A helix with exposed nonpolar side chains poses a problem of fit: a binder must shield them from water without crowding the helix or burying unpaired polar groups. The site on this transglutaminase-like domain-containing protein from a Deltaproteobacteria bacterium offered such a surface, bordered by loops and charged residues.

Target sequence: MTTPLFHVSLPDTDDAAHFAPLQIALEGLAQINEWHIRRSLRRVARGLSDTIIPPLYASGVVYREEAPGHEDWMDVPAVLRQGYADCEDLAAYRTAELRVAGFNVEPVIKWQWVPREIMIRQGYPEHHLPGRGVWLVHCCVRWPDGRIEDPSRILGMGGQFMERI

Starting 73-residue minibinder: MLPFIIYFEDIDEDLKEFMERIAQLFNDFLKEHPDMSPVMRRLLYRLLAILFGTLGGVKAKINDDGSIYIRNI

Backbone model:
């Protein structure tokens, strides 16, 4: 099995405290991806494989937003088999390959609560907004100098999501 | 707050050491948040088990007492 079964329902509240566990899990996924990449390199070096995990931006993987409300988190092998991924998977992949290459980066979750009335004012259909608001969530890579790298945008995400945040 | 308890069966030492490092990341977070709600603590346990299940060659199970059992496939 290579597809994670993890789903996170985001609460109908503007309390951001629940994102701290998700930030830790995202770091964990990045470290799992580091392990995959280093293991692949070791296996190639030992003659047990001739396949190296490709750089994300040369992998053929594209961005695709998954179904609303839940996030499926995937490691590098699952992303490569599927050929597309959402922002958390791409950020964890990119973070991992950069760390293996010696760069001190970290994956970050950015979030913004948007009240229902604001979503309606922006033209979102009222019947799609049953709660008090929505969380806009995005994952990126943060460099030590504070620069934010956005693998999702590089791999095909429209600017519409970032305009909402 | 008590740390995650993890049992390993037939896991090679390199992989075990790595998985213990991941568990330590989560345990450090638990120590910094002793008043975490039961719902969020349960989420953290599930996230750790899911992450371990992502690694090839192992299977992870959450026991009834909240400990995690990890074995070689």

All structures were computed, and each outcome was inferred from a modelled interface rather than measured. Every mutant was built on the current lead, initially the starting design, and compared with it.

## Mutant 1

L47Y and L51M changed the binder's second helix, and G56E a loop residue with no stable target contact. Leu47 had touched target Pro21, Leu22 and Ala25, while Leu51 had covered target Ala25, Gly28, Leu29 and Ile32.

In this binder, the substitutions reduced predicted binding and were dropped. No reliable bound arrangement emerged. Tyrosine may have been too bulky so near the target helix.

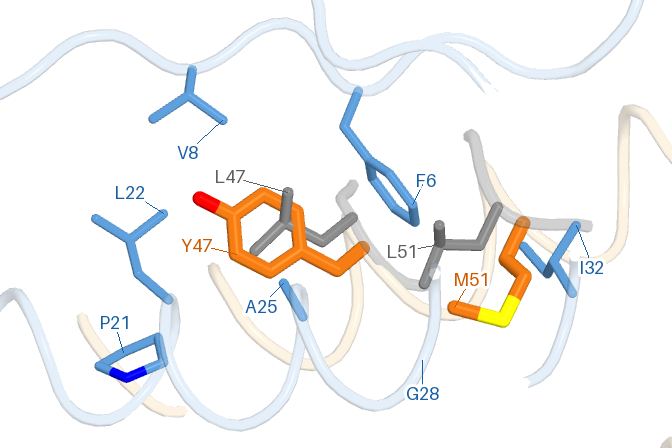
L51M and L47Y near target Pro21, Ala25 and Ile32, with old side chains gray, new ones orange and target residues blue. The close-ups each come from a single predicted structure, whose polar contacts are dashed; only those that persist from model to model count as bonds in the text.

## Mutant 2

This mutant combined L15D, F26M, L43I and L55F. Binder Leu15 had rested on target Trp35, Phe26 on target Ile24 and Ala25, and Leu55 on target Ile32 and Trp35. Leu43 had no consistent partner.

Predicted association was strongly disfavored relative to the current lead, and the binder's placement became uncertain. Putting charged aspartate against the target's tryptophan was one plausible cost.

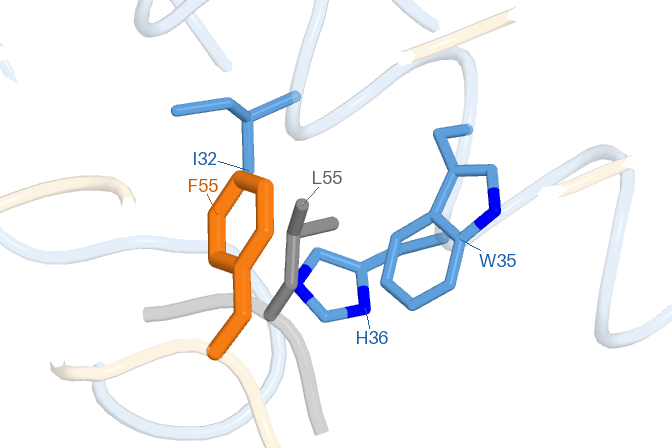
L55F beside target Ile32, Trp35 and His36.

## Mutant 3

L25P came with F26L and L47I. Binder Leu25 had contacted target Ile24 and Glu27, while Phe26 and Leu47 had both reached target Ala25.

Where these substitutions were made, computed affinity fell steeply, leaving no dependable pose. Proline lacks the backbone NH that a helix uses for hydrogen bonding, so it probably disrupted the binder's first helix.

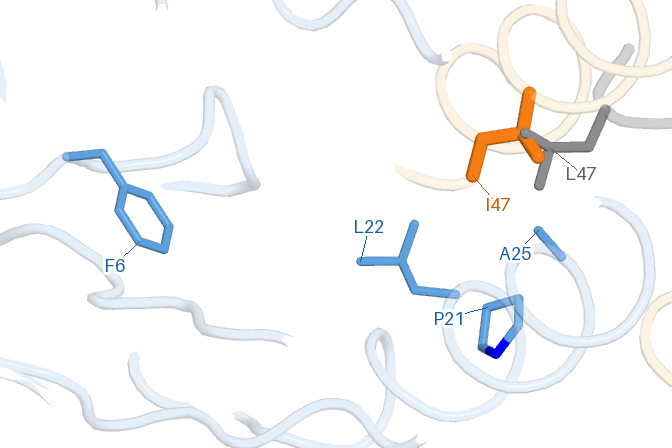
L47I among target Phe6, Pro21, Leu22 and Ala25.

## Mutant 4

L15I, F29Y and L51Y spanned the interface. Binder Leu15 had met target Trp35, Phe29 had covered target Ala20, Pro21 and Ile24, and Leu51 had faced target Gly28 and its neighbors.

The binder was now predicted to bind far less readily and could not be placed reliably. Either tyrosine might have forced a hydroxyl into nonpolar packing.

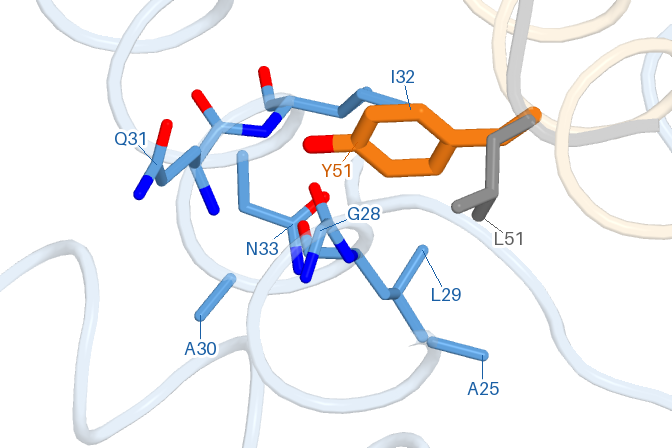
L51Y, laid onto the earlier design's pose, near target Ala25, Gly28, Leu29 and Ile32.

## Mutant 5

I22L and I50Q joined L51M and L55F. Binder Ile22 had touched target Gln31, Ile50 had touched target Phe6, and both leucines had leaned on target Ile32.

Introducing these four gave an improvement in predicted binding, and the mutant became the current lead. Binder Leu22 now met target Gly28 and Ile32, as did Met51, which also touched target Ala25. Phe55 reached target Ile32, Trp35 and His36, whereas Gln50 only grazed target Leu5 and Phe6. Binder Asp14 gained a salt bridge to target Arg42, although Phe26 and Leu47 loosened from target Ala25 and Thr54 left target Asp75.

Better packing around target Ile32 may have outweighed those losses. L51M and L55F had both appeared in rejected mutants, showing why a group's outcome cannot be assigned to each member.

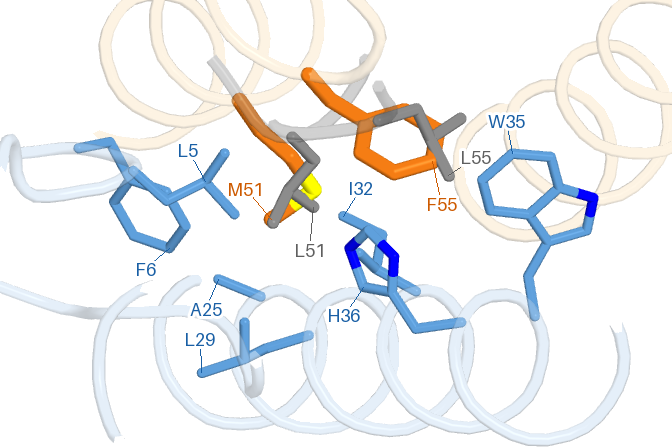
L51M and L55F near target Ala25, Ile32, Trp35 and His36.

## Mutant 6

L43V, R46E and M51F all lay in the second helix. Binder Leu43 had by now touched target Leu22, Arg46 had no regular partner, and Met51 had sat over target Gly28.

The computed verdict was a probable loss in affinity. Phe51 reached target Leu5, Phe6 and Leu29 but left Ala25, and binder Val43 lost contact. Binder Asp14 also parted from target Arg42, and Leu44 from target Pro21. The rigid ring may have shifted the binder at its neighbors' expense.

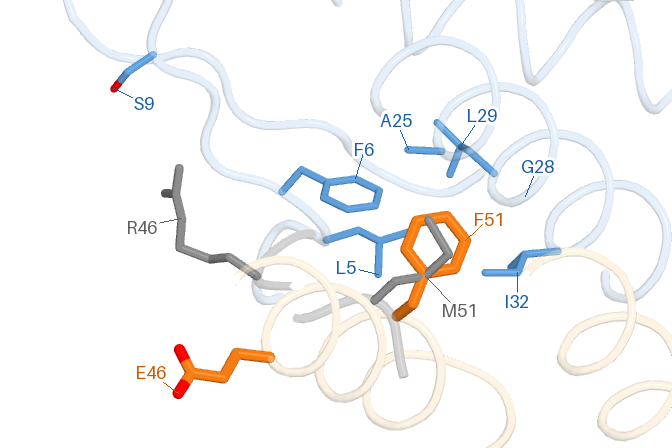
M51F and R46E with target Leu5, Phe6, Gly28 and Ile32.

## Mutant 7

Next came L15G, V39W and F55M. Binder Leu15 and Phe55 had shared target Trp35, and Val39 had brushed target His18.

In this binder, the trio reduced modelled binding. Trp39 gained packing against target Pro11 and His18, but Gly15 scarcely reached target Trp35 and Met55 missed target His36. The added contact apparently could not repay thinner coverage at the other end, and glycine may also have loosened the first helix.

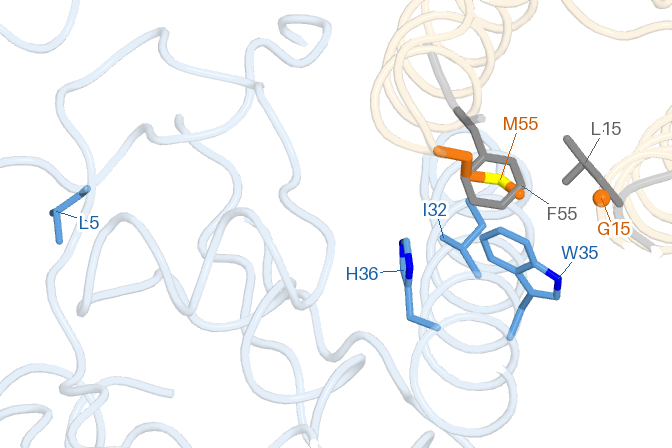
F55M and L15G around target Ile32, Trp35 and His36.

## Mutant 8

L15F, F29I, L43K and F55M replaced two binder residues that had touched target Trp35, along with Phe29 over target Pro21 and Leu43 against target Leu22.

For this mutant, modelled association was heavily disfavored relative to the current lead. With no trustworthy pose, the cause stayed open, though isoleucine may have covered less surface than the ring of Phe29.

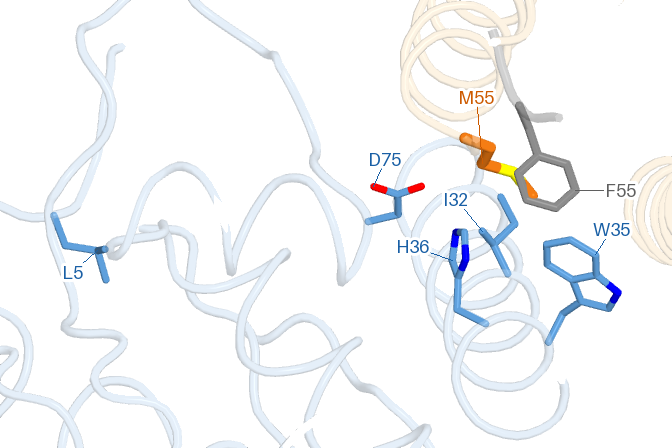
F55M near target Ile32, Trp35 and His36.

## Mutant 9

I6L and A23N altered binder residues without lasting target contacts, while L47I altered one that had come to rest on target Phe6.

With these substitutions, predicted affinity climbed, and all three were carried forward. Ile47 touched target Val8 and Ala25 as well as Phe6, although binder Asp14 lost its salt bridge. Binder Leu6 and Asn23 stayed out of contact. Isoleucine plausibly fitted better between the target's loop and helix, a benefit that other substitutions could have masked in mutant 3.

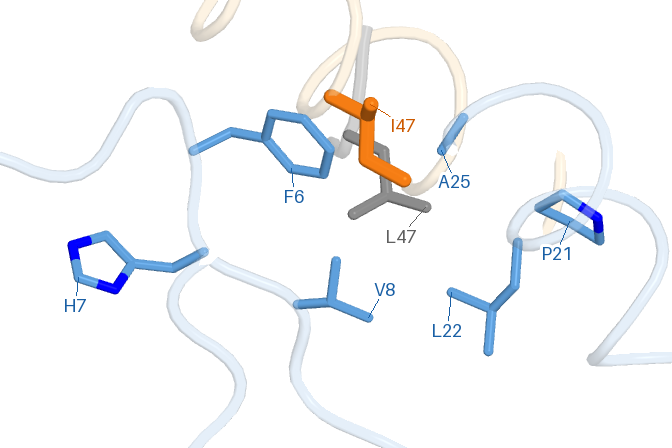
L47I beside target Phe6, Val8 and Ala25.

## Mutant 10

R41Y, G56P and N72K lay in the binder's second helix, a loop and the third strand, respectively. None of the old residues had steadily touched the target.

The binder was now expected to bind more readily and became the current lead. The new residues made no steady contacts either. Binder Thr54 lost a hydrogen bond to the backbone of target Leu5, and Phe55 left target His36. The contacts did not explain the gain, though proline may have stiffened the loop.

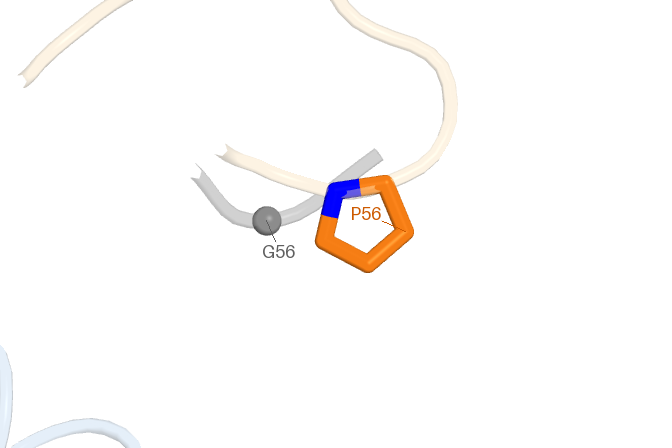
G56P, with no target residue close enough to be drawn.

## Mutant 11

L25N, F26L and F55W were tried together. Binder Leu25 had lain against target Ile24 and Glu27, Phe26 had skimmed the same helix, and Phe55 had met target Ile32 and Trp35.

Introducing them brought a large decline in predicted binding, with no convincing pose. Asparagine may have covered target Ile24 poorly, or tryptophan may have outgrown the available space.

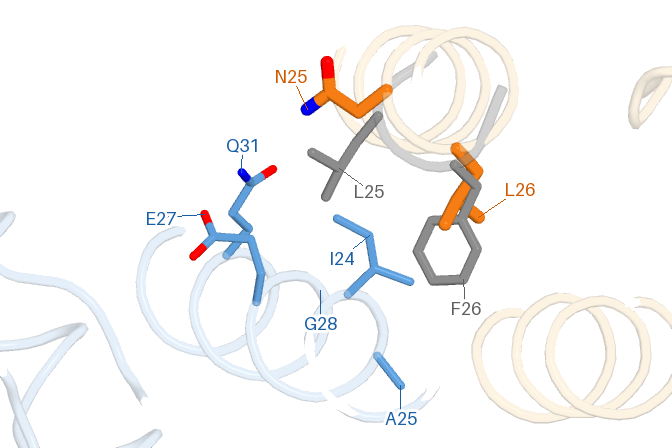
L25N and F26L, laid onto the earlier design's pose, near target Ile24, Ala25 and Glu27.

## Mutant 12

This mutant carried F18S, L44G and T54Y. Binder Phe18 had covered target Gln31, Ile32 and Trp35, Leu44 had touched target Ile24, and Thr54 target Leu5.

The prediction pointed to a large loss in affinity. Tyr54 packed against target Leu5 and hydrogen-bonded to its backbone, but Ser18 only brushed target Gln31, and Gly44 target Pro21. Shrinking two large side chains so drastically probably cost more than the hydrogen bond returned.

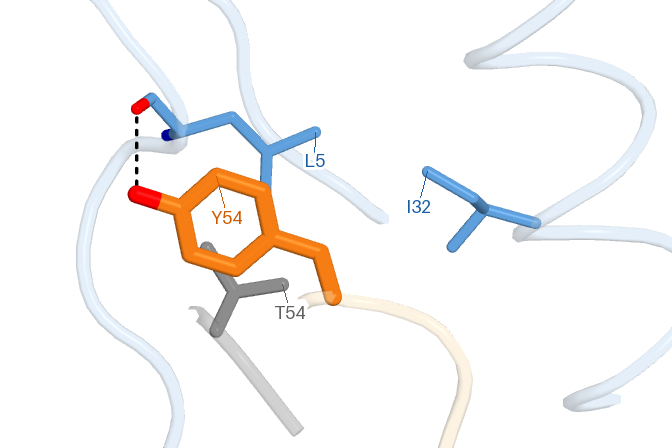
T54Y with target Leu5 and Ile32.

## Mutant 13

D14I, F29E and F55Y followed. Binder Asp14 had lightly touched target Trp35, Phe29 had covered target Ala20, Pro21 and Ile24, and Phe55 had contacted target Ile32 and Trp35.

In this binder, the substitutions sharply reduced computed binding, and the pose became unreliable. Glutamate was a likely contributor, since that nonpolar patch offered nothing to balance its charge.

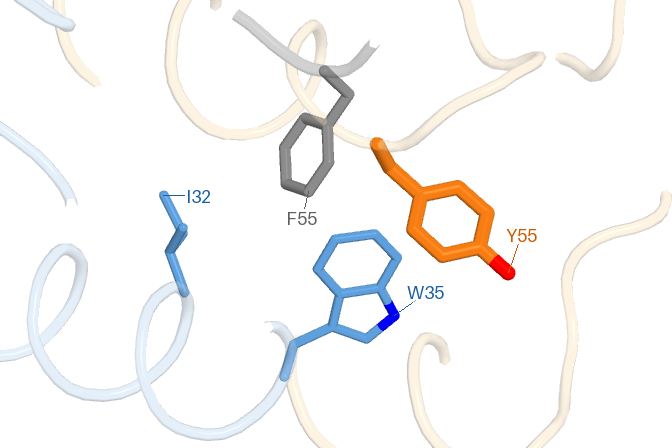
F55Y beside target Ile32 and Trp35.

## Mutant 14

L22Y, F26Y and M51Y replaced binder residues gathered around target Gly28. Binder Leu22 and Met51 had also contacted target Ile32.

Predicted association was far less favorable than for the current lead, and no credible placement emerged. Glycine lets helices approach closely, and three tyrosines probably overcrowded that junction.

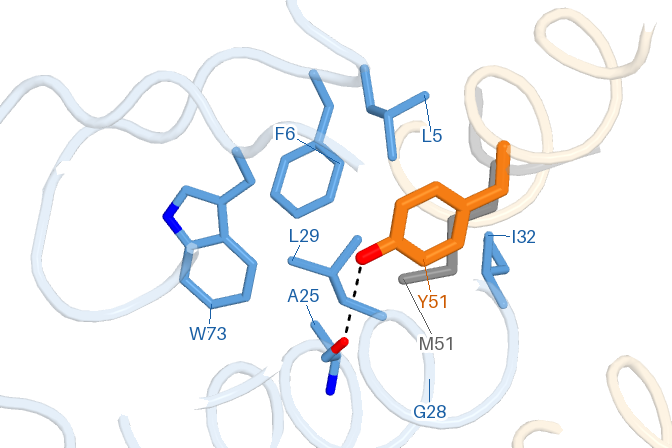
M51Y near target Phe6, Ala25, Gly28 and Ile32.

## Mutant 15

F18Q and T54A came with L30I and I73V. Binder Phe18 had spanned target Gln31, Ile32 and Trp35, and Thr54 had touched target Leu5. The other two positions had no persistent contacts.

Where these substitutions were made, modelled affinity rose, giving a new current lead. Gln18 retained only target Trp35, while Ala54 met target Leu5 and Ile32. Binder Asp14 hydrogen-bonded to target Trp35 and regained its salt bridge to target Arg42, and binder Arg21 settled against target Gln31. Ile30 and Val73 remained out of contact. Glutamine may have allowed this rearrangement while keeping a reach that serine lacked.

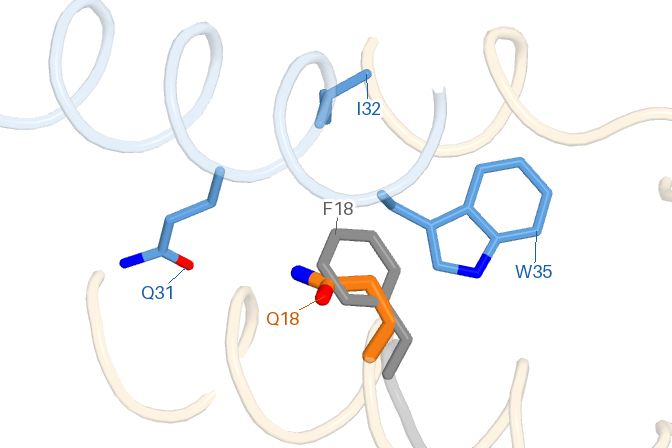
F18Q beside target Gln31, Ile32 and Trp35.

## Mutant 16

Q18M and F55Y changed binder residues that had touched target Trp35, while I47M and Q50R changed two that had touched target Phe6.

Introducing them produced a steep decline in predicted binding. Met18 added target Ile32, Met47 kept the same partners, and Arg50 traded target Phe6 for a hydrogen bond to the backbone of target Leu5. Tyr55 moved from target Trp35 to His36, and binder Arg21 left target Gln31. Lost packing on the target's Phe6 and Trp35 may have outweighed the gains.

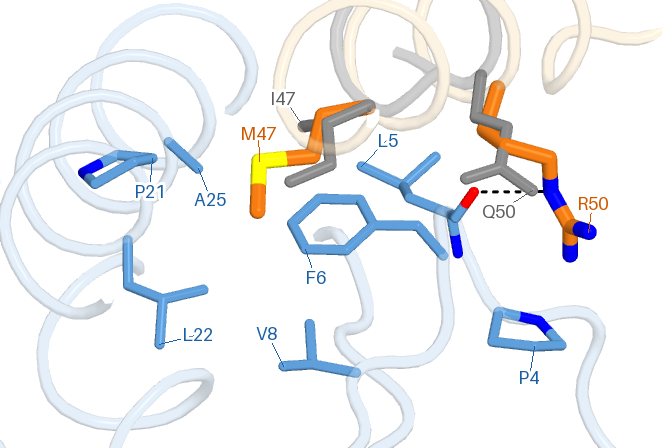
I47M and Q50R near target Leu5, Phe6 and Ala25.

## The resulting design

Mutant 15 was the best overall, adding its substitutions to those of mutants 5, 9 and 10. Its interface was confidently modelled, and its predicted binding far exceeded that of the start.

Final sequence: MLPFILYFEDIDEDLKEQMERLNQLFNDFIKEHPDMSPVMYRLLYRILAQMFGAFPGVKAKINDDGSIYIRKV

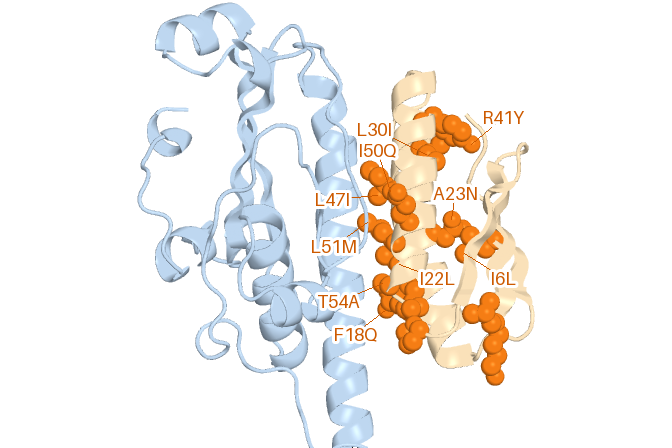
The whole final complex, with the target pale blue, the binder pale orange and side chains that differ from the start as orange spheres.

## What this target wanted

The predictions favored a nonpolar strip along the target helix. Binder Leu25, Phe26 and Phe29 covered target Ile24, with Met40 and Leu44 on target Pro21. In the middle, medium-sized nonaromatic side chains were preferred: binder Leu22 and Met51 over target Gly28 and Ile32, and Ile47 between target Phe6 and Ala25. Binder Leu15, Phe55 and Pro56 gave target Trp35 nonpolar cover, and small Ala54 fitted against target Leu5 and Ile32.

Polar residues suited the margins. Binder Gln18 and Gln50 lay against target aromatic rings, and Asp14 paired with target Arg42. Binder Arg21 paired with target Glu34, despite the like charge of target Arg99 nearby.

Because substitutions always came in groups, no single effect was isolated. Still, the predictions disfavored every mutant that replaced binder Leu15, Leu25, Phe26 or Phe29, put an aromatic ring at position 51, exchanged Phe55 once it was in place, or introduced glycine or proline into an interface helix.